Binder design against a GreA/GreB C-terminal domain protein

A proline in a surface loop lay at the heart of this site, between a helix bearing aliphatic side chains and arginines and a group of strands. The target was the transcription elongation factor GreA/GreB C-terminal domain-containing protein of Alkalilimnicola ehrlichii, and a 73-residue minibinder met it with two helices.

Target sequence: MSSSDVERLRPLLSVIERRNGGFKKAHLAALAGKLSVCREVSATAVPADIVTMNSLVAVQNLDSGEVYEFRLVFPGGYDAYGAYISVFSQLGSVLIGSKLGSVVALKSPKLQRLKVQEIRFQPEASGRFDL

Starting binder: HPYNSPMTREFRKEVEENLEELLDILESLAKSKMSEEQKEEVKKAIRVLLYYSKNDEEVRKFLEELLKMVEAQ

All structures and outcomes here came from computation, and none was measured in an experiment. Changes were always to the binder, and the partners named for them belonged to the target.

The first variant combined Asn18His, Leu26Val and Val48Thr. Asn18 had hydrogen-bonded to target Ser86, Leu26 had touched target Val15, and Val48 had met Arg8, Leu12 and Phe74. It came out about level with the start in the prediction. Histidine kept the bond and added packing around Pro75 and Phe88, perhaps offsetting the contact lost at the other two positions.

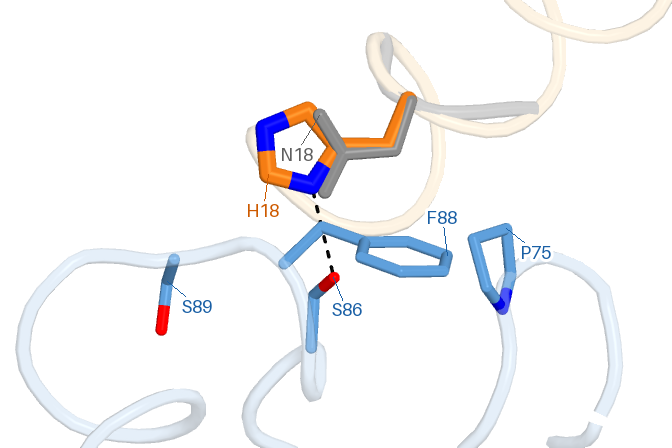
Asn18His, with the old side chain gray, the new one orange, and target Pro75, Ser86, Phe88 and Ser89 blue. Each close-up shows one of several predicted models, with close polar atoms joined by dashes; the discussion ignores those that don't recur across predictions.

Leu22Phe, Leu26Glu and Tyr52Glu replaced leucines lying against target Val15, Ile16 and Pro75, and a tyrosine that touched Phe74 and hydrogen-bonded to Arg8 and Leu131. The prediction put this variant far behind, with no reliable placement. Charges on largely nonpolar surfaces were a plausible cause, as was crowding by phenylalanine.

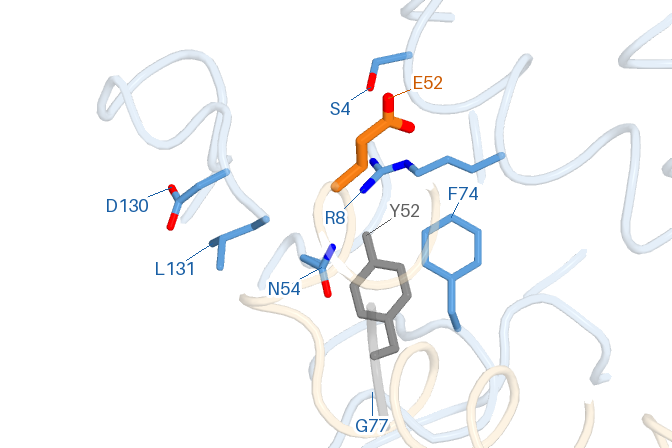
Tyr52Glu, laid onto the earlier pose, near target Arg8, Phe74 and Leu131.

Pro2Ser, Val42Thr and Tyr52Val altered a proline with no steady partner, a valine grazing target Val15 and Arg18, and the same tyrosine. This variant came out ahead and became the running best. Thr42 and binder Gln38 gained hydrogen bonds to Arg18, while Val52 kept only Phe74. Better pairing of the arginine may have helped, though no change was isolated.

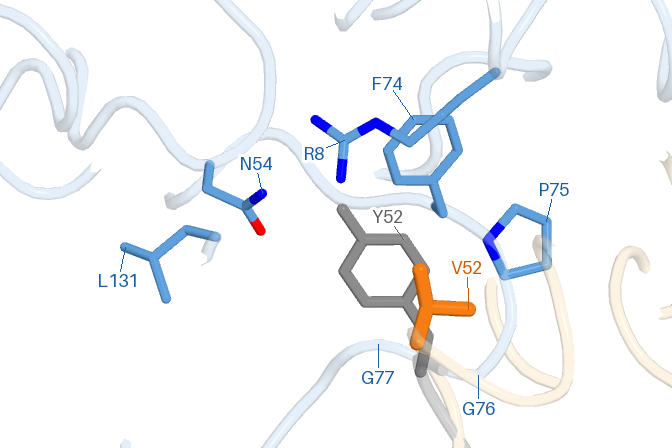
Tyr52Val beside target Arg8, Phe74 and Gly76.

Next came Leu19Val, Ile25Glu and Gln38Met. In the first helix, Leu19 had covered target Pro75 and Gly76, and Ile25 target Val15, Ile16 and Arg19; in the second, Gln38 had held Arg18. The result fell far behind. Val19 lost Gly76, Glu25 lost Ile16 and Met38 lost the hydrogen bond, suggesting a looser fit throughout.

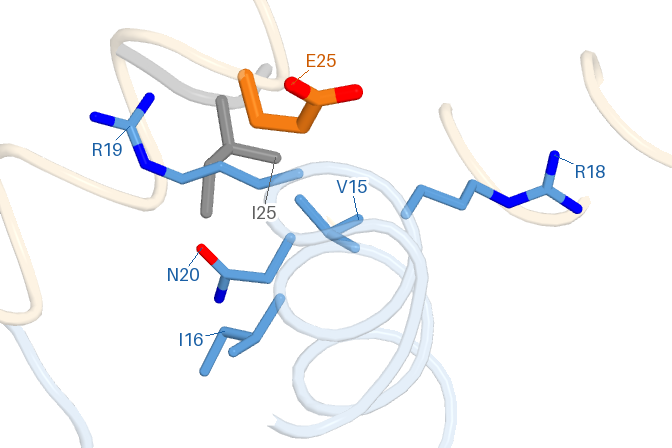
Ile25Glu beside target Val15, Ile16 and Arg19.

Tyr3Ser, Leu29Trp and Met34Asp changed a loop tyrosine on target Gly82, a leucine on target Val15, Arg18 and Arg19, and a methionine skimming Arg18. This came out behind. Trp29 hydrogen-bonded to the target backbone, but binder Ser28 lost its hold on Arg19, possibly displaced by the large ring.

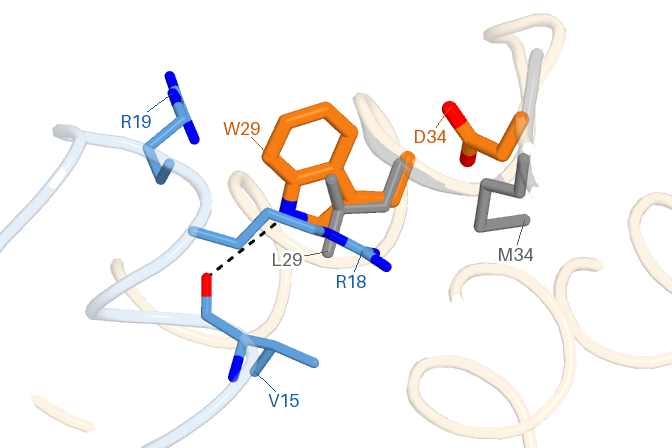
Leu29Trp and Met34Asp near target Val15, Arg18 and Arg19.

Phe11Ala, Met34Gln and Ser53Ala removed a ring resting on target Phe70 and Ile85 and altered marginal contacts with Arg18 and Gly76. The prediction hardly moved. Ala11 still reached Ile85 and Gln34 hydrogen-bonded to Arg18, so the ring may have been dispensable, or its loss compensated.

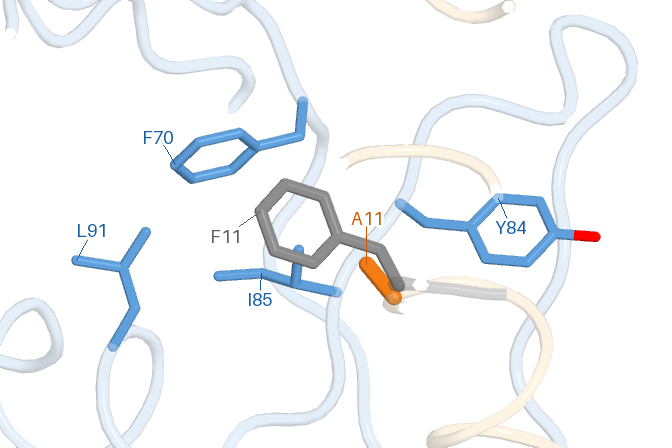
Phe11Ala beside target Phe70 and Ile85.

Tyr3Val, Phe11Leu and Thr42Met revisited the residues on target Gly82 and on Phe70 and Ile85, along with the threonine bonded to Arg18. The variant finished roughly even. Leu11 retained Ile85, while Arg18 lost both that bond and its salt bridge with binder Glu41, so neither appeared essential.

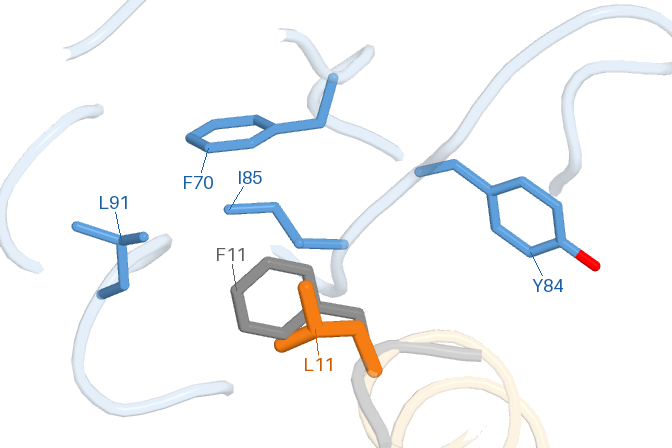
Phe11Leu near target Phe70, Ile85 and Leu91.

Phe11Leu was then joined by Ala45Phe and Lys54Asn. Ala45, in the second helix, had sat against target Pro11 and Val15, and Lys54 had brushed Asp130. This combination came out far behind and could not be placed with confidence. Since Leu11 had been tolerated, a ring forced into alanine's space was the likeliest cause.

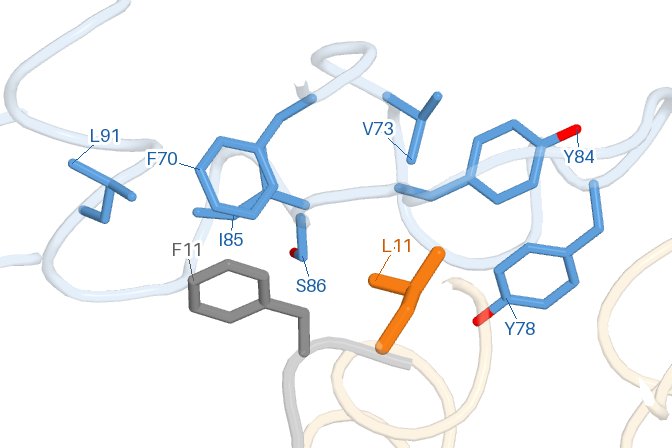
Phe11Leu among target Phe70, Val73, Tyr84 and Ile85.

Glu14Asp, Leu22Gln and Leu49Ala affected a glutamate on target Ser89, a leucine among Ile16, Pro75 and Phe88, and another on Leu12. The prediction left it far behind, its binding mode uncertain. Losing both leucines probably stripped nonpolar packing from the middle of the interface.

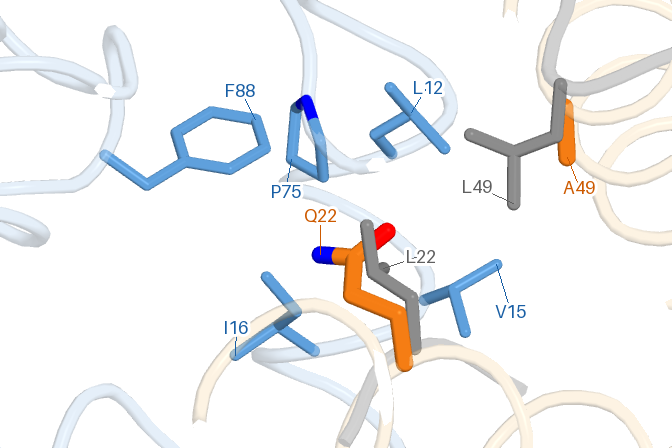
Leu22Gln and Leu49Ala near target Leu12, Ile16, Pro75 and Phe88.

Glu14Thr, Ile25Val and Ser53Thr involved the contact with target Ser89, the isoleucine on the target helix and the serine near Gly76. They made little predicted difference. Val25 lost Ile16 but stayed nonpolar, Thr53 met Gly76, and Arg19 traded its bond to binder Ser28 for a salt bridge with binder Asp24. These shifts may have cancelled out.

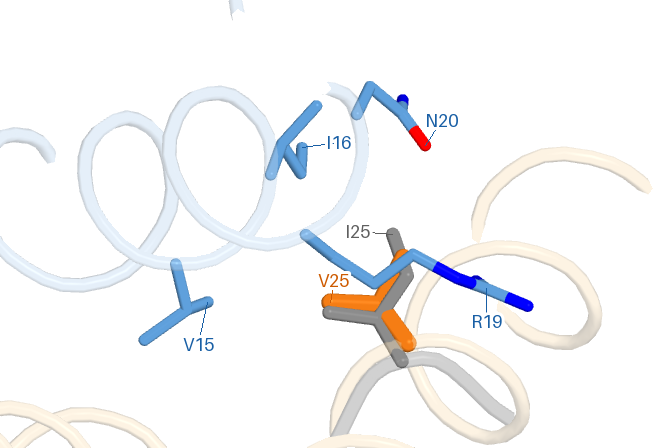
Ile25Val beside target Val15, Ile16 and Arg19.

Tyr3Arg, Leu19Ile and Ala45Gly replaced the residues facing, respectively, target Gly82, the Pro75 loop, and Pro11 with Val15. The variant came out behind. Ile19 kept its partners, but Arg3 had no stable contact and Gly45 scarcely reached the target. Glycine may have cost both packing and helix stability.

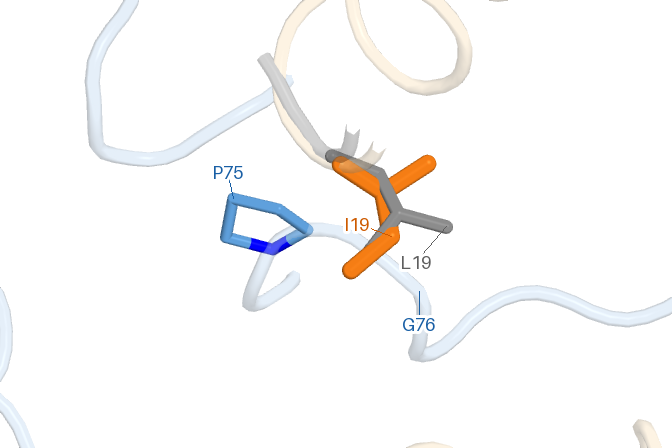
Leu19Ile against target Pro75 and Gly76.

In the second helix, Leu49Tyr, Tyr51Phe and Val52Ala altered packing on target Leu12, a hydrogen bond to the Asp130 backbone, and packing on Phe74. This set also fell behind. Tyr49 bonded to the Pro75 backbone, but Phe51 lacked the bonding hydroxyl, and binder Leu22 lost Pro75 and Phe88, perhaps pushed aside by the new tyrosine.

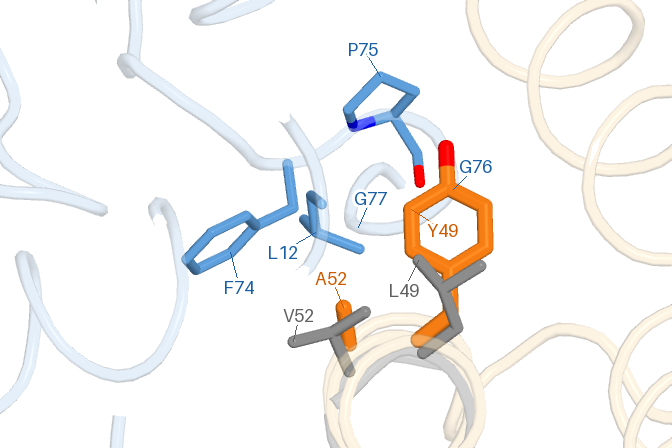
Val52Ala and Leu49Tyr near target Leu12, Phe74 and Pro75.

Thr8Gly, Gln38Glu and Ser53Ala changed residues that had touched target Ala83, held Arg18 and grazed Gly76. Coming out ahead in the prediction, this variant became the running best. Gly8 made no steady contact, and the other two kept their earlier ones, so contacts did not explain the gain. Attraction between Glu38 and the positive Arg18 was one possibility.

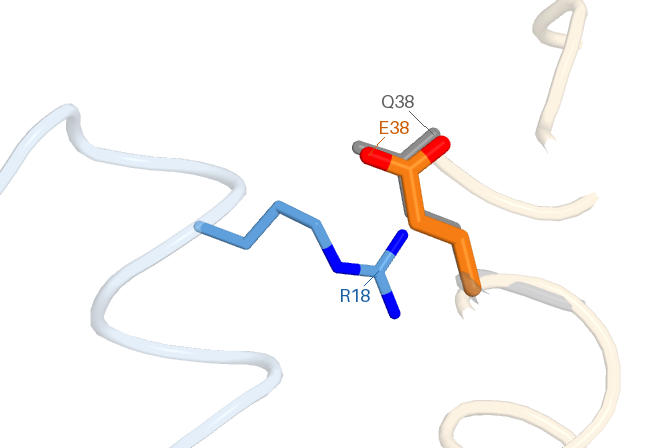
Gln38Glu beside target Arg18.

Leu19Lys, Glu41Arg and Val52Ile followed. Leu19 and Val52 had flanked the target's Pro75 loop, while Glu41 had bonded to Ser14 and paired with Arg18. The variant landed far behind. Lys19 and Ile52 kept their partners, but Arg41 lost both polar links. Repulsion from Arg18 and a charge against the proline were likely penalties.

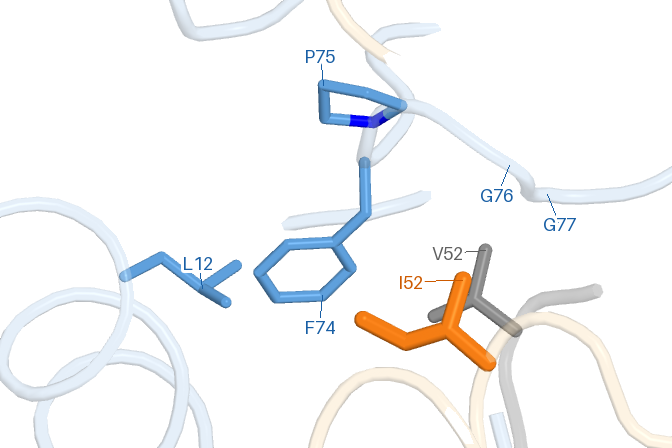
Val52Ile near target Phe74, Pro75 and Gly76.

Val15Ala, Leu22Tyr and Ile25Ala all lay in the first helix. Binder Val15 had covered target Val73 and Tyr84 through Ser86, and the other two had shared Ile16. The prediction placed this variant behind. Tyr22 bonded to the Leu12 backbone, but Ala15 kept only Tyr84 and Ala25 only Arg19, probably leaving gaps.

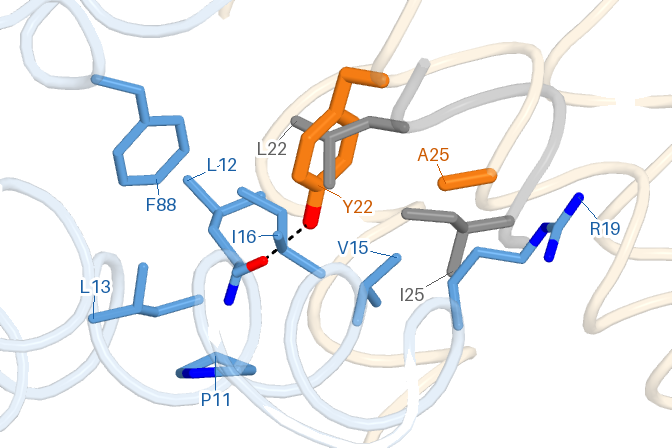
Leu22Tyr and Ile25Ala near target Leu12, Ile16, Arg19 and Phe88.

Arg12Gln, Glu38Arg and Val52Lys replaced residues on target Tyr84, on Arg18, and on Phe74 and Gly76. This came out far behind, without a trustworthy pose. Arg38 may have repelled Arg18, and lysine probably suited the aromatic patch poorly.

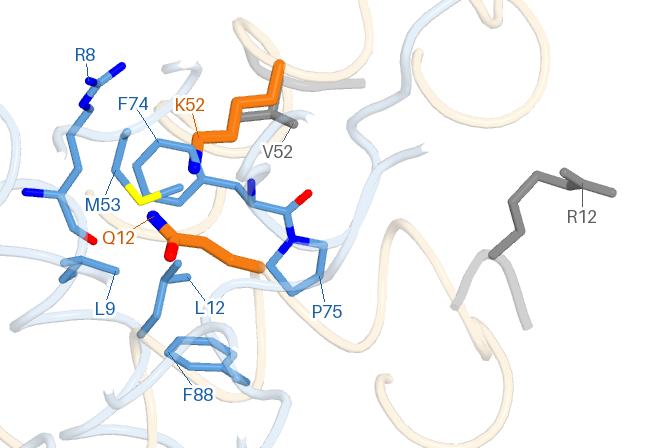
Val52Lys and Arg12Gln, laid onto the earlier pose, with target Arg8, Leu12 and Phe74.

Ser2Val, Tyr3Ser and Phe11Trp altered a serine just reaching target Glu69 and Ala83, the tyrosine on Gly82 and the ring on Ile85. The outcome was about level. Trp11 spread onto Tyr68, Phe70 and Ala83, suggesting that extra contact at this edge earned little.

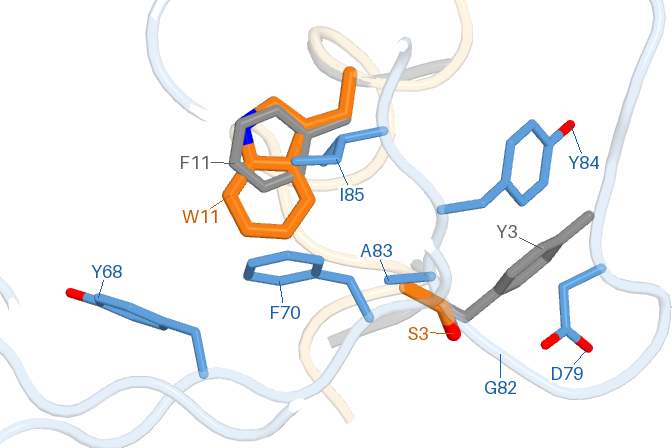
Phe11Trp and Tyr3Ser near target Tyr68, Phe70, Ala83 and Ile85.

Tyr3Pro, Phe11Tyr and Val52Tyr changed the residues on target Gly82, on Ile85, and on Phe74 and Gly76. The variant came out behind, although Tyr52 recovered its bonds to Arg8 and Leu131 and the others kept their partners. That fitted a preference for valine at 52, without isolating it.

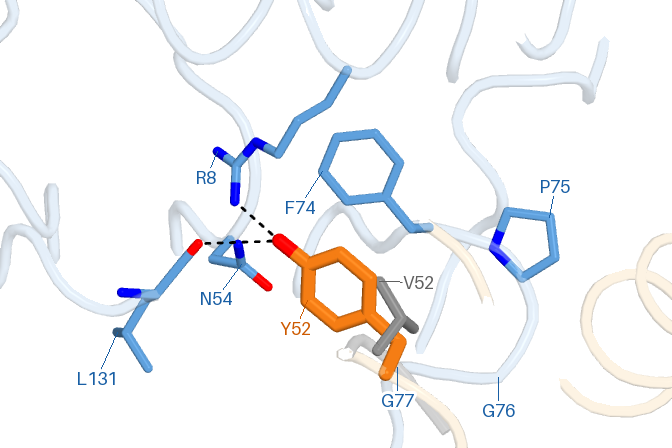
Val52Tyr beside target Arg8, Phe74 and Leu131.

Leu19Tyr, Leu29Val and Glu38Trp replaced residues on the target's Pro75 loop, on its Val15 and Arg19, and on Arg18. This finished behind in the prediction. Tyr19 added Tyr78, but Val29 lost target Val15, and Trp38 kept its contacts without the charge. Thinner packing and weaker attraction along the target helix may both have counted.

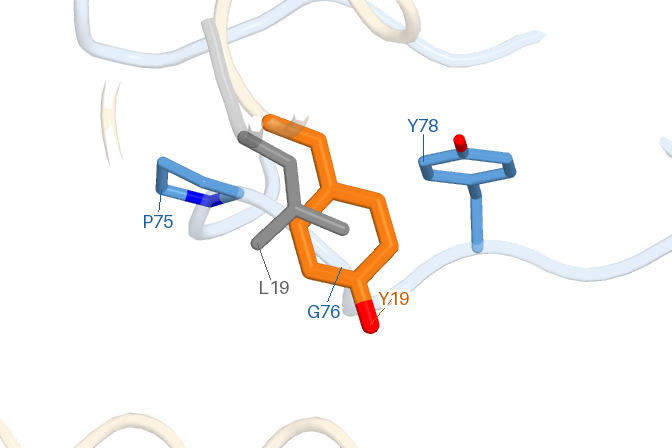
Leu19Tyr near target Pro75, Gly76 and Tyr78.

The best design overall carried Pro2Ser, Thr8Gly, Gln38Glu, Val42Thr, Tyr52Val and Ser53Ala. It came out ahead of the start, with a confidently predicted interface.

Final binder: HSYNSPMGREFRKEVEENLEELLDILESLAKSKMSEEEKEETKKAIRVLLYVAKNDEEVRKFLEELLKMVEAQ

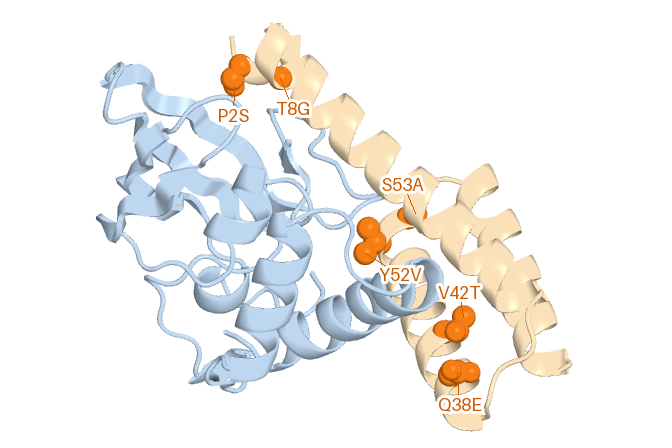
The final complex, with the target pale blue, the binder pale orange and the changed side chains as orange spheres.

The predictions favored a close-fitting aliphatic center, although grouped changes left each position's role an inference. Binder Leu19 and Leu22 covered target Pro75, and binder Val15 met the strands. Binder Ile25, Leu29, Ala45 and Leu49 lined the target helix, with valine tolerated at 25, and a compact Val52 faced target Phe74. Around target Arg18, the favored binder residues were acidic or polar: Glu38, Glu41 and the more replaceable Thr42. Binder positions 3 and 11 accepted varied side chains. The predictions disfavored charge in the nonpolar center, positive residues facing Arg18, aromatic bulk in place of the central leucines or Ala45, and heavy trimming of the central side chains, even where a variant gained a hydrogen bond.